Side-chain edits in an antibody Fv modelled against a Lokiarchaeota Longin domain protein

The binder covered a highly charged helical surface near the C-terminus of its target, the FUZ/MON1/HPS1 first Longin domain-containing protein of a Candidatus Lokiarchaeota archaeon. All structures and effects described here came from prediction rather than measurement, and may not reflect real binding. Residues are numbered sequentially along each chain, not by an antibody convention.

Target sequence: MFSIIDDLWIFSKDGLPIVEFCKEGKIDKSLLGAFFSAIKSFSKKISSGDELSSFILKDCKFTLVSALKNDAILVCKSDPKHKEKKIHKLCNVIVRIFEETFDSSDINNWDGDLSFFDDFKDKLDLYFKMSAL

Starting Fv: VH: EVQLQESGPSLVKPSQTLSLTCSVTGDPFRSSIWSWIRKFPGNKLEYMGYIMDDGIPGYHPSLKSRISITRDTSKNQHYLQLSSVTTEDTATYYCANYSLRYWGEGTLVTVSA VL: DIVLTQSPATLSVTPGDSVSLSCRASQSVGNYLHWYQQKSHESPRLLIKYATTLQSGIPSRFSGSGSGTDFTLSINSVETEDFGMYFCQQSYGLLSTFGGGTKLEIK

Modelled complex:
Amino acid sequence: MFSIIDDLWIFSKDGLPIVEFCKEGKIDKSLLGAFFSAIKSFSKKISSGDELSSFILKDCKFTLVSALKNDAILVCKSDPKHKEKKIHKLCNVIVRIFEETFDSSDINNWDGDLSFFDDFKDKLDLYFKMSAL
Amino acid sequence: EVQLQESGPSLVKPSQTLSLTCSVTGDPFRSSIWSWIRKFPGNKLEYMGYIMDDGIPGYHPSLKSRISITRDTSKNQHYLQLSSVTTEDTATYYCANYSLRYWGEGTLVTVSA
Amino acid sequence: DIVLTQSPATLSVTPGDSVSLSCRASQSVGNYLHWYQQKSHESPRLLIKYATTLQSGIPSRFSGSGSGTDFTLSINSVETEDFGMYFCQQSYGLLSTFGGGTKLEIK
Repeated sequence: MFSIIDDLWIFSKDGLPIVEFCKEGKIDKSLLGAFFSAIKSFSKKISSGDELSSFILKDCKFTLVSALKNDAILVCKSDPKHKEKKIHKLCNVIVRIFEETFDSSDINNWDGDLSFFDDFKDKLDLYFKMSAL
Repeated sequence: EVQLQESGPSLVKPSQTLSLTCSVTGDPFRSSIWSWIRKFPGNKLEYMGYIMDDGIPGYHPSLKSRISITRDTSKNQHYLQLSSVTTEDTATYYCANYSLRYWGEGTLVTVSA
Repeated sequence: DIVLTQSPATLSVTPGDSVSLSCRASQSVGNYLHWYQQKSHESPRLLIKYATTLQSGIPSRFSGSGSGTDFTLSINSVETEDFGMYFCQQSYGLLSTFGGGTKLEIK
């Protein structure tokens, strides 16, 4: 369930973090920056048909799911030992909730005010808590 | 800016039902989860419960048998009912959003014979 | 319930002093710990969210630190408008709980 995701982010297509949900706040800013660079680098190397779906660093796995026809991307950090199918199912639920709340124009016309996403963050937080019970 | 305002009677007799309304205006971000909190004499705060946009509430276990939180989306209002009140329910009642960033002004409800 | 214990209950200081307020949780709440100020006859005002993040519009003399079970709100050079009640709140559990508060008062 959500207990198997340690942290998640949603980024705009430009790499800006628009949602951050860090369970215990363990990710430092340099790891987050390396993550942006990895996403952009892999996107450039994959011709226009294929997207990177996940990758593993030393002690963690990152799962990537596109949202709003690639105007946003969900990134979930998890323990590599968890079943990939469970992680992807959960990420897809999160993306579905995001797409029910926002459309591409919301993301593309965003003025940088993170409070615009506060309601989605609140809803997601409540769903995490309900699922952990 | 988001504004919340509580309304309802300021005096309720023991054994009756306390009923409050929260009216929400100016919410440019369309908050969908609303909370009720109360502050007792002596500055103790208690989170009472929430109501989601689908109408499903969640309640503090100690209040579960006496509390009802409902909403009317067309009026941008949500409601608190607390039944079988005692003098121990005397408190200032606040409505707020889920993350408790936006608070109403609060309304003192006194339970007294 | 996750119990939040605030100390001290009352802190008497002179304007210009720097102070630290403590909040201890009965179990780990990660960084889901928030700080509020409440002055007489006012609603609570969010100061710090997620242990360390200063809420927009809050003076930079306020700061938060800690994670897990031990958290601190610091006020650098207290000003006269800072006197009042301070509460911590956890949002780790399905239902939030609050600490008992610390009263910051003029000496």

In the starting model, heavy-chain Ile33, Tyr50, Met52 and Tyr98 gathered around target Leu126. Heavy-chain Ser32, Asp53 and Arg101 made polar contacts with target Asp119, Lys123 and Asp118, respectively, while the light-chain CDR-L3 backbone held target Lys129. Each variant was compared with the parent sequence, meaning the best design up to that point.

Per the model, proline in place of heavy-chain Ser99, with isoleucine in place of light-chain Leu94, probably lowered affinity greatly. Ser99 in CDR-H3 had grazed target Asp122, and Leu94 in CDR-L3 had rested against target Lys129. The variant could not be placed confidently. Proline restricts the backbone and isoleucine branches close to it, so either might have distorted its loop.

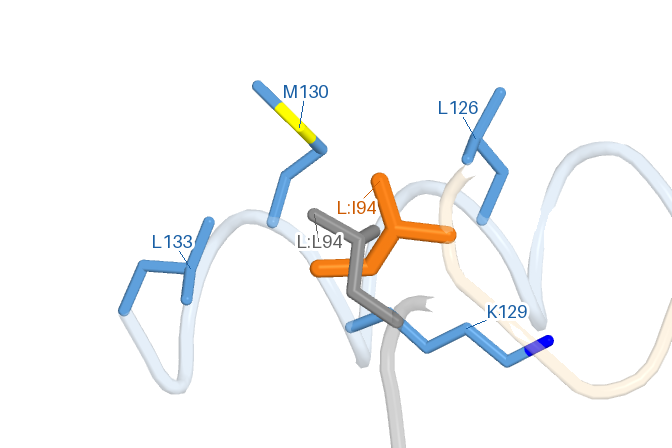
Isoleucine in place of light-chain Leu94 near target Leu126, Lys129, Met130 and Leu133, with the old side chain gray, the new one orange and target residues blue. Dashes in these pictures mark polar contacts in a single prediction; the text follows the consensus of the predictions, so the two can differ.

The binder carrying lysine in place of heavy-chain Phe29 and tyrosine in place of light-chain Gly30 was predicted to outperform the parent sequence. In CDR-H1, packing against target Ser115 and Phe116 gave way to a salt bridge with target Asp106. Tyr30 in CDR-L1 found no stable partner, where glycine had brushed target Lys23. The new charge pair was a plausible, though unisolated, cause. Both edits were carried forward.

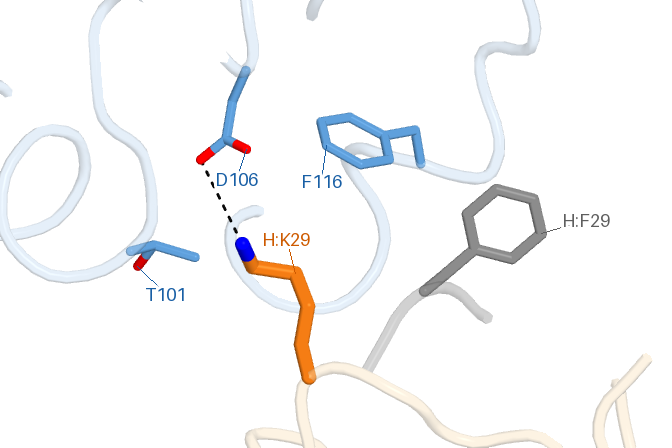
Lysine in place of heavy-chain Phe29 near target Thr101, Asp106 and Phe116, with the old binder overlaid on the new pose.

Next came isoleucine in place of heavy-chain Tyr98 and glycine in place of heavy-chain Ser99, for which the prediction was essentially unchanged binding. Ile98 still packed on target Asp122 and Leu126 but, lacking a hydroxyl, lost the hydrogen bonds to Asp125 and Lys129. Gly99 remained marginal. Other contacts shifted, and gains such as a salt bridge from heavy-chain Arg101 to target Asp122 may have compensated.

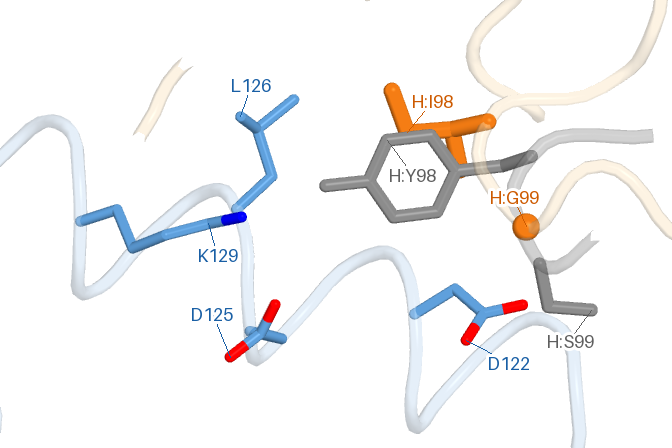
Isoleucine and glycine in place of heavy-chain Tyr98 and Ser99, beside target Asp122, Asp125, Leu126 and Lys129.

According to the model, methionine in place of heavy-chain Ile33 and leucine in place of heavy-chain Tyr50 probably left affinity much as it was. The longer Met33 kept the contacts with target Asp122 and Lys123 and also reached Leu126, which Leu50 in CDR-H2 no longer touched reliably. One hydrophobic contact appeared to substitute for another.

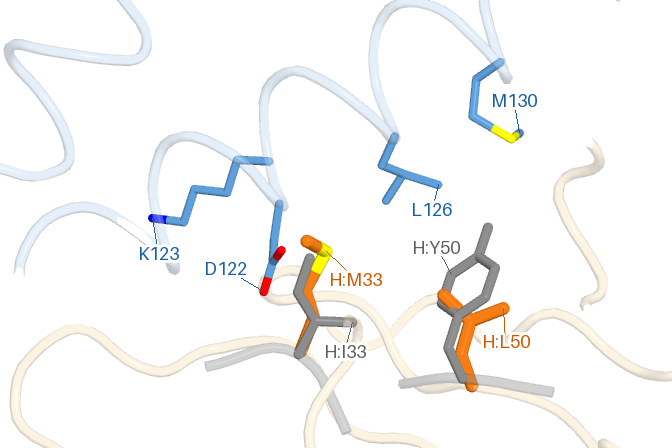
Methionine and leucine in place of heavy-chain Ile33 and Tyr50, near target Asp122, Lys123, Leu126 and Met130.

A binder with lysine in place of heavy-chain Tyr98 and leucine in place of light-chain Tyr92 was expected to fall far short of the parent sequence. No reliable pose emerged. Tyr98 had lain across target Asp122, Asp125 and Leu126 and hydrogen-bonded to Asp125 and Lys129, whereas Tyr92 only skirted Lys129. Removing both rings may have unsettled the neighbouring loops, but the responsibility could not be divided.

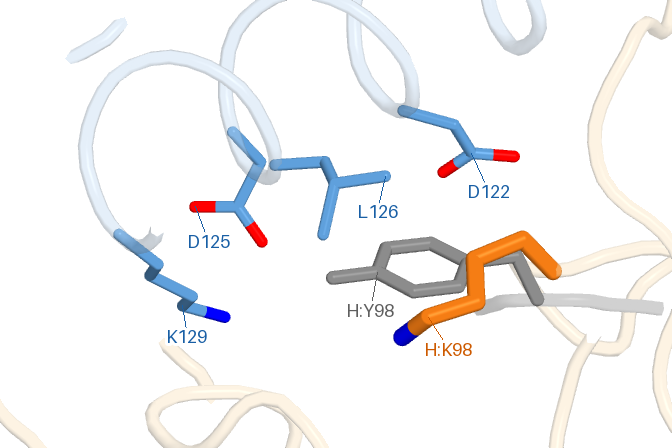
Lysine in place of heavy-chain Tyr98, with target Asp122, Asp125, Leu126 and Lys129.

Valine in place of heavy-chain Ile33 was then examined with serine in place of heavy-chain Asp53, and the predicted effect was negligible. Val33 packed on target Leu126 instead of Asp122 and Lys123, and Ser53 in CDR-H2 gave up the salt bridge to Lys123. That bridge may have been worth little, or been offset by a new hydrogen bond from light-chain Asn31 to the backbone of target Cys22.

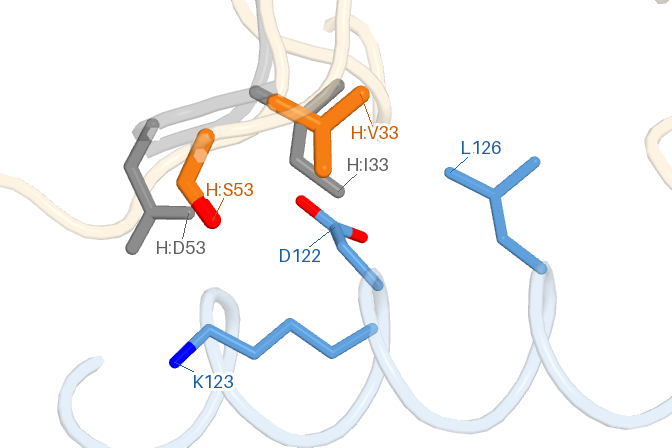
Valine and serine in place of heavy-chain Ile33 and Asp53, near target Asp122, Lys123 and Leu126.

In the model, threonine in place of heavy-chain Asp53 and asparagine in place of heavy-chain Arg101 probably did not alter affinity. Thr53 merely brushed target Lys123, and Asn101 lost what had become a faint contact with target Asp118. Neither charge seemed essential, perhaps because water competes well for exposed ion pairs.

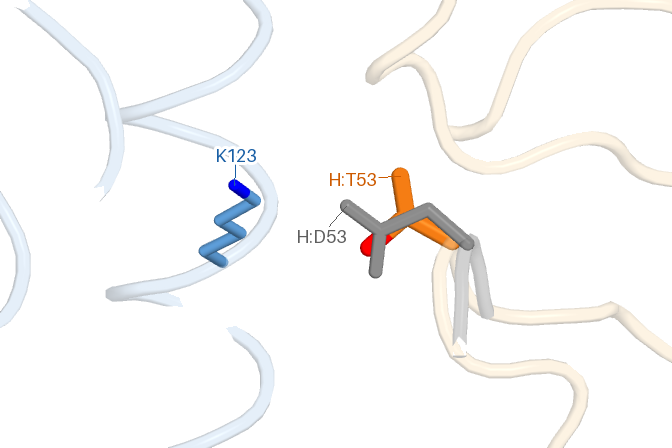
Threonine in place of heavy-chain Asp53, beside target Lys123.

The variant carrying asparagine in place of heavy-chain Ser31 and tryptophan in place of heavy-chain Tyr50 surpassed the parent sequence in predicted binding. Position 31 in CDR-H1 exchanged a hydrogen bond to target Asp119 for one, involving backbone, to Lys123. Trp50 packed on target Leu126 as tyrosine had, and its broader ring may have buried the leucine more fully. Both edits were kept.

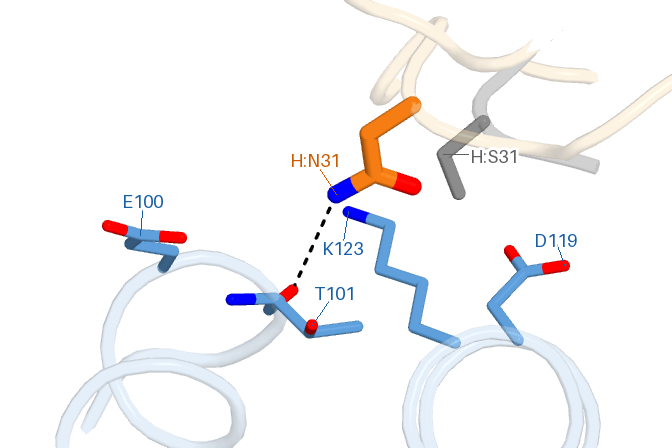
Asparagine in place of heavy-chain Ser31, near target Glu100, Thr101, Asp119 and Lys123.

For phenylalanine in place of light-chain Tyr30 with arginine in place of light-chain Ser91, the prediction was much weaker binding. Tyr30 had by then settled against target Glu24, and the Ser91 backbone had hydrogen-bonded to target Lys129. The model gave no dependable arrangement for the variant. A large cation beside that lysine seemed likelier to disrupt it than a missing hydroxyl, although the edits were not separated.

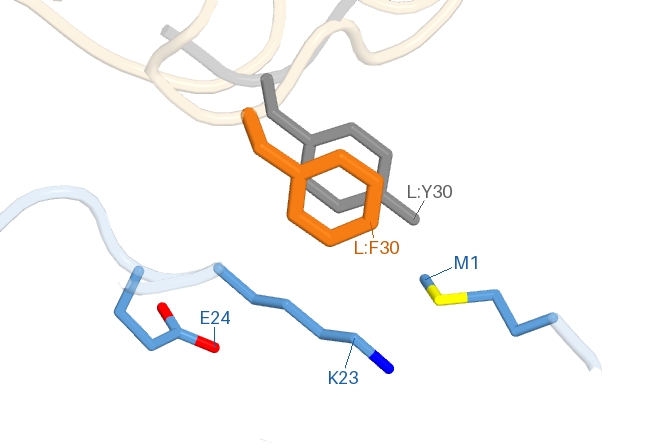
Phenylalanine in place of light-chain Tyr30, near target Met1, Lys23 and Glu24.

Per the model, histidine in place of light-chain Tyr92 and lysine in place of light-chain Gly93 probably lowered affinity. His92 stayed at the fringe of target Lys129, like the tyrosine, but position 93 lost its backbone hydrogen bond to that residue. Glycine permits backbone angles that other residues disfavour, which this CDR-L3 contact may have required.

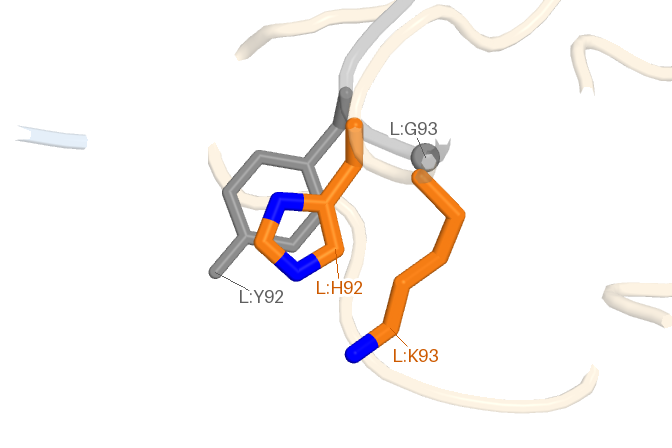
Histidine and lysine in place of light-chain Tyr92 and Gly93, with no target residue near enough to be drawn.

The binder with aspartate in place of heavy-chain Asn31 and tyrosine in place of heavy-chain Ser99 was predicted to underperform the parent sequence badly. Asn31 had hydrogen-bonded to target Lys123 and Ser99 had lain at the edge of Asp122, but the variant's position was too uncertain to assign contacts. An added acid near target Asp119, or a bulky ring at position 99, could have been responsible.

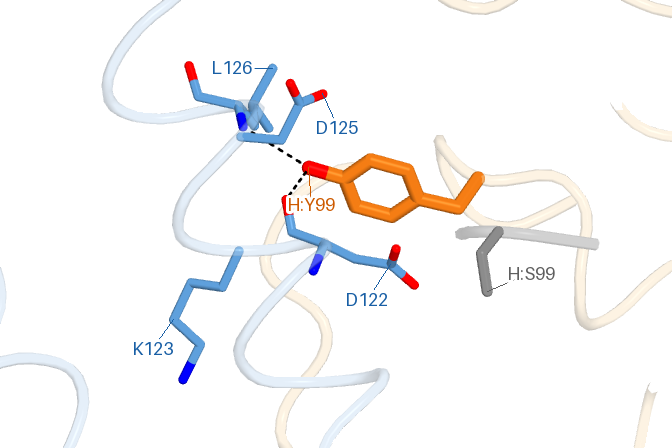
Tyrosine in place of heavy-chain Ser99, with target Asp122, Lys123, Asp125 and Leu126.

Another variant combined serine in place of heavy-chain Arg101 with tryptophan in place of light-chain Gly93, and the computed result was reduced binding. The salt bridge that Arg101 made to target Asp118 in this parent sequence disappeared, as did the backbone bond from position 93 to Lys129, although light-chain Leu94 gained contact with target Leu133. Since Arg101 had been replaced earlier without evident cost, suspicion again fell on losing the glycine.

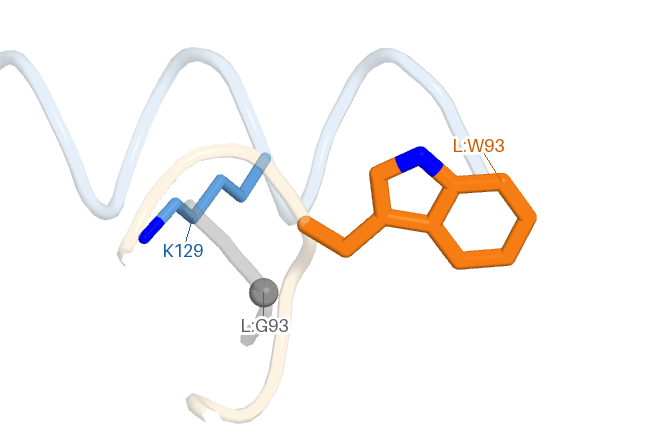
Tryptophan in place of light-chain Gly93, beside target Lys129.

By the model's estimate, arginine in place of heavy-chain Tyr98 and lysine in place of light-chain Tyr92 probably made little difference to affinity. Arg98 preserved packing on target Asp122 and Leu126, but lost the Asp125 hydrogen bond and brought positive charge near Lys129. A backbone bond from Lys92 to target Lys129 and a salt bridge from heavy-chain Arg30 to target Asp106 were among the possible offsets. Neither a cation at position 98 nor the loss of both rings was therefore enough to explain the earlier result with Lys98 and Leu92.

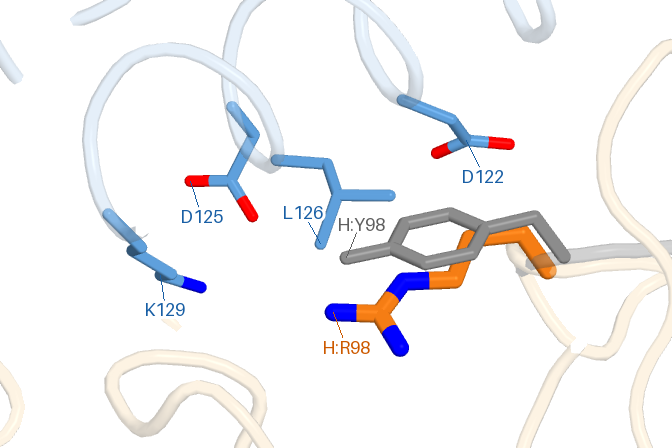
Arginine in place of heavy-chain Tyr98, with target Asp122, Asp125, Leu126 and Lys129.

The design bearing arginine in place of heavy-chain Lys29 and aspartate in place of heavy-chain Asn97 trailed the parent sequence in predicted binding. Arg29 formed its salt bridge with target Asp119 rather than Asp106. In CDR-H3, where asparagine had only grazed target Asp122, Asp97 set one carboxylate near another, and repulsion was a reasonable explanation.

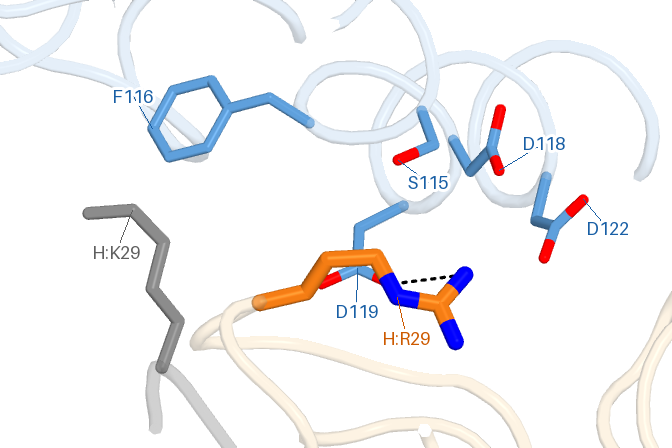
Arginine in place of heavy-chain Lys29 near target Phe116, Asp118, Asp119 and Asp122, with the old binder overlaid on the new pose.

Serine in place of heavy-chain Asn31 was next paired with asparagine in place of heavy-chain Asp53, and predicted binding stayed about level. Ser31 recovered its hydrogen bond to target Asp119, while both positions lost their bonds to Lys123. Heavy-chain Ser99 and light-chain Asn31 gained hydrogen bonds to target Asp122 and the Lys23 backbone, respectively. Tolerance of this reversion suggested, without proving, that Trp50 had supplied the earlier gain.

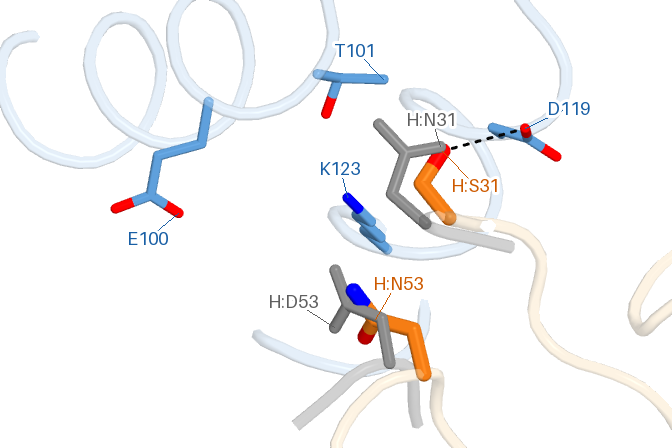
Serine and asparagine in place of heavy-chain Asn31 and Asp53, near target Glu100, Thr101, Asp119 and Lys123.

Per the model, glutamine in place of heavy-chain Met52 and arginine in place of light-chain Tyr32 probably raised affinity greatly. Gln52 packed on target Leu126 as methionine had. In CDR-L1, Arg32 hydrogen-bonded to the backbone of target Cys22, which tyrosine had scarcely reached. Light-chain Asn31 also settled against target Lys23 and Glu24, and heavy-chain Ser99 bonded to target Asp122. Arginine's long hydrogen-bond donor may have secured a second patch beside the helix, though neither edit was tested alone. Both were carried forward.

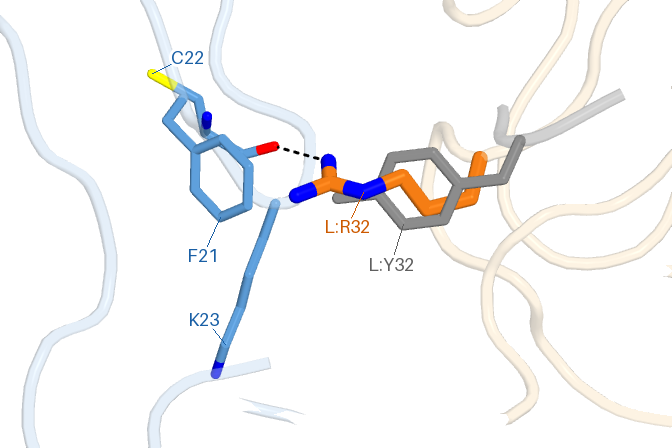
Arginine in place of light-chain Tyr32, beside target Phe21, Cys22 and Lys23.

The binder carrying serine in place of heavy-chain Arg30 and leucine in place of heavy-chain Ser99 was expected to bind less well than the parent sequence. Ser30 lost arginine's packing on target Phe116, and Leu99 touched Asp122 but could not hydrogen-bond through its side chain. Heavy-chain Ser32 lost its backbone bond to target Asp119, and heavy-chain Asp27 approached that acid. Regained salt bridges from heavy-chain Lys29 and Asp53 apparently did not make up the difference.

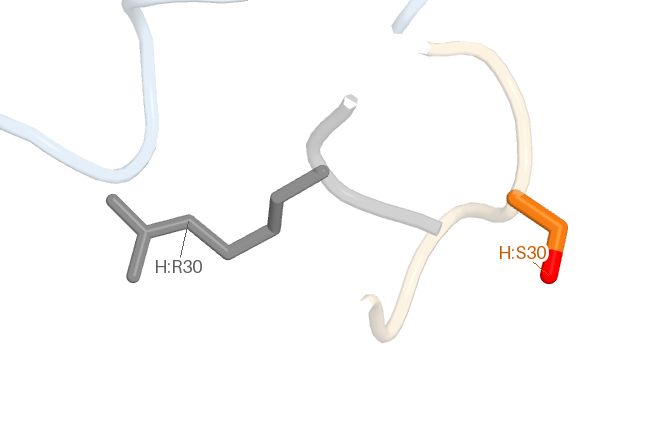
Serine in place of heavy-chain Arg30, with the old binder overlaid on the new pose and no target residue near enough to be drawn.

The best design overall was thus the variant that introduced heavy-chain Gln52 and light-chain Arg32. It also retained heavy-chain Lys29, Asn31 and Trp50 and light-chain Tyr30. Its interface was modelled with confidence, and its predicted binding was far better than that of the starting Fv.

Final Fv: VH: EVQLQESGPSLVKPSQTLSLTCSVTGDPKRNSIWSWIRKFPGNKLEYMGWIQDDGIPGYHPSLKSRISITRDTSKNQHYLQLSSVTTEDTATYYCANYSLRYWGEGTLVTVSA VL: DIVLTQSPATLSVTPGDSVSLSCRASQSVYNRLHWYQQKSHESPRLLIKYATTLQSGIPSRFSGSGSGTDFTLSINSVETEDFGMYFCQQSYGLLSTFGGGTKLEIK

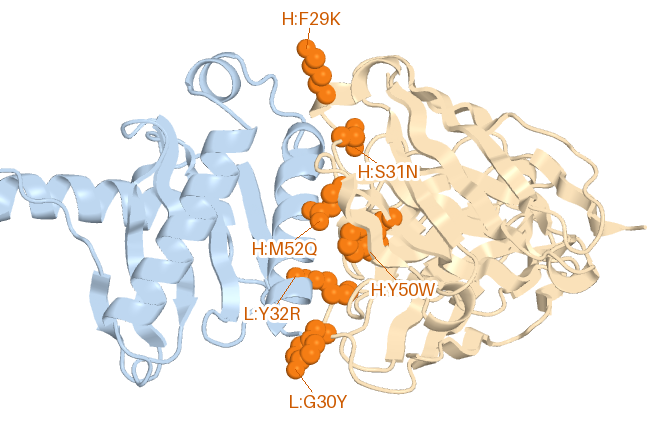
The final complex, with the target pale blue, the binder pale orange and side chains that differ from the start shown as orange spheres.

Taken together, the predictions favored covering target Leu126 with heavy-chain positions 33, 50, 52 and 98, ideally with a broad aromatic ring at 50 and with some latitude at the others. The acidic face of the helix suited hydrogen-bond donors, with heavy-chain Ser32 at Asp119, Ser99 at Asp122 and Tyr98 at Asp125, while heavy-chain Arg30 covered Phe116. Target Lys129 was held by the backbone of light-chain Ser91 and Gly93, and the adjoining Cys22 to Glu24 segment by light-chain Tyr30, Asn31 and Arg32. The salt bridges of heavy-chain Asp53 and Arg101 appeared dispensable, and that of Lys29 was absent from the final model. With the caution that every edit came in a pair, the predictions argued against new acids near target Asp119 and Asp122, proline or bulky residues at heavy-chain 99, and large side chains at light-chain 91 and 93.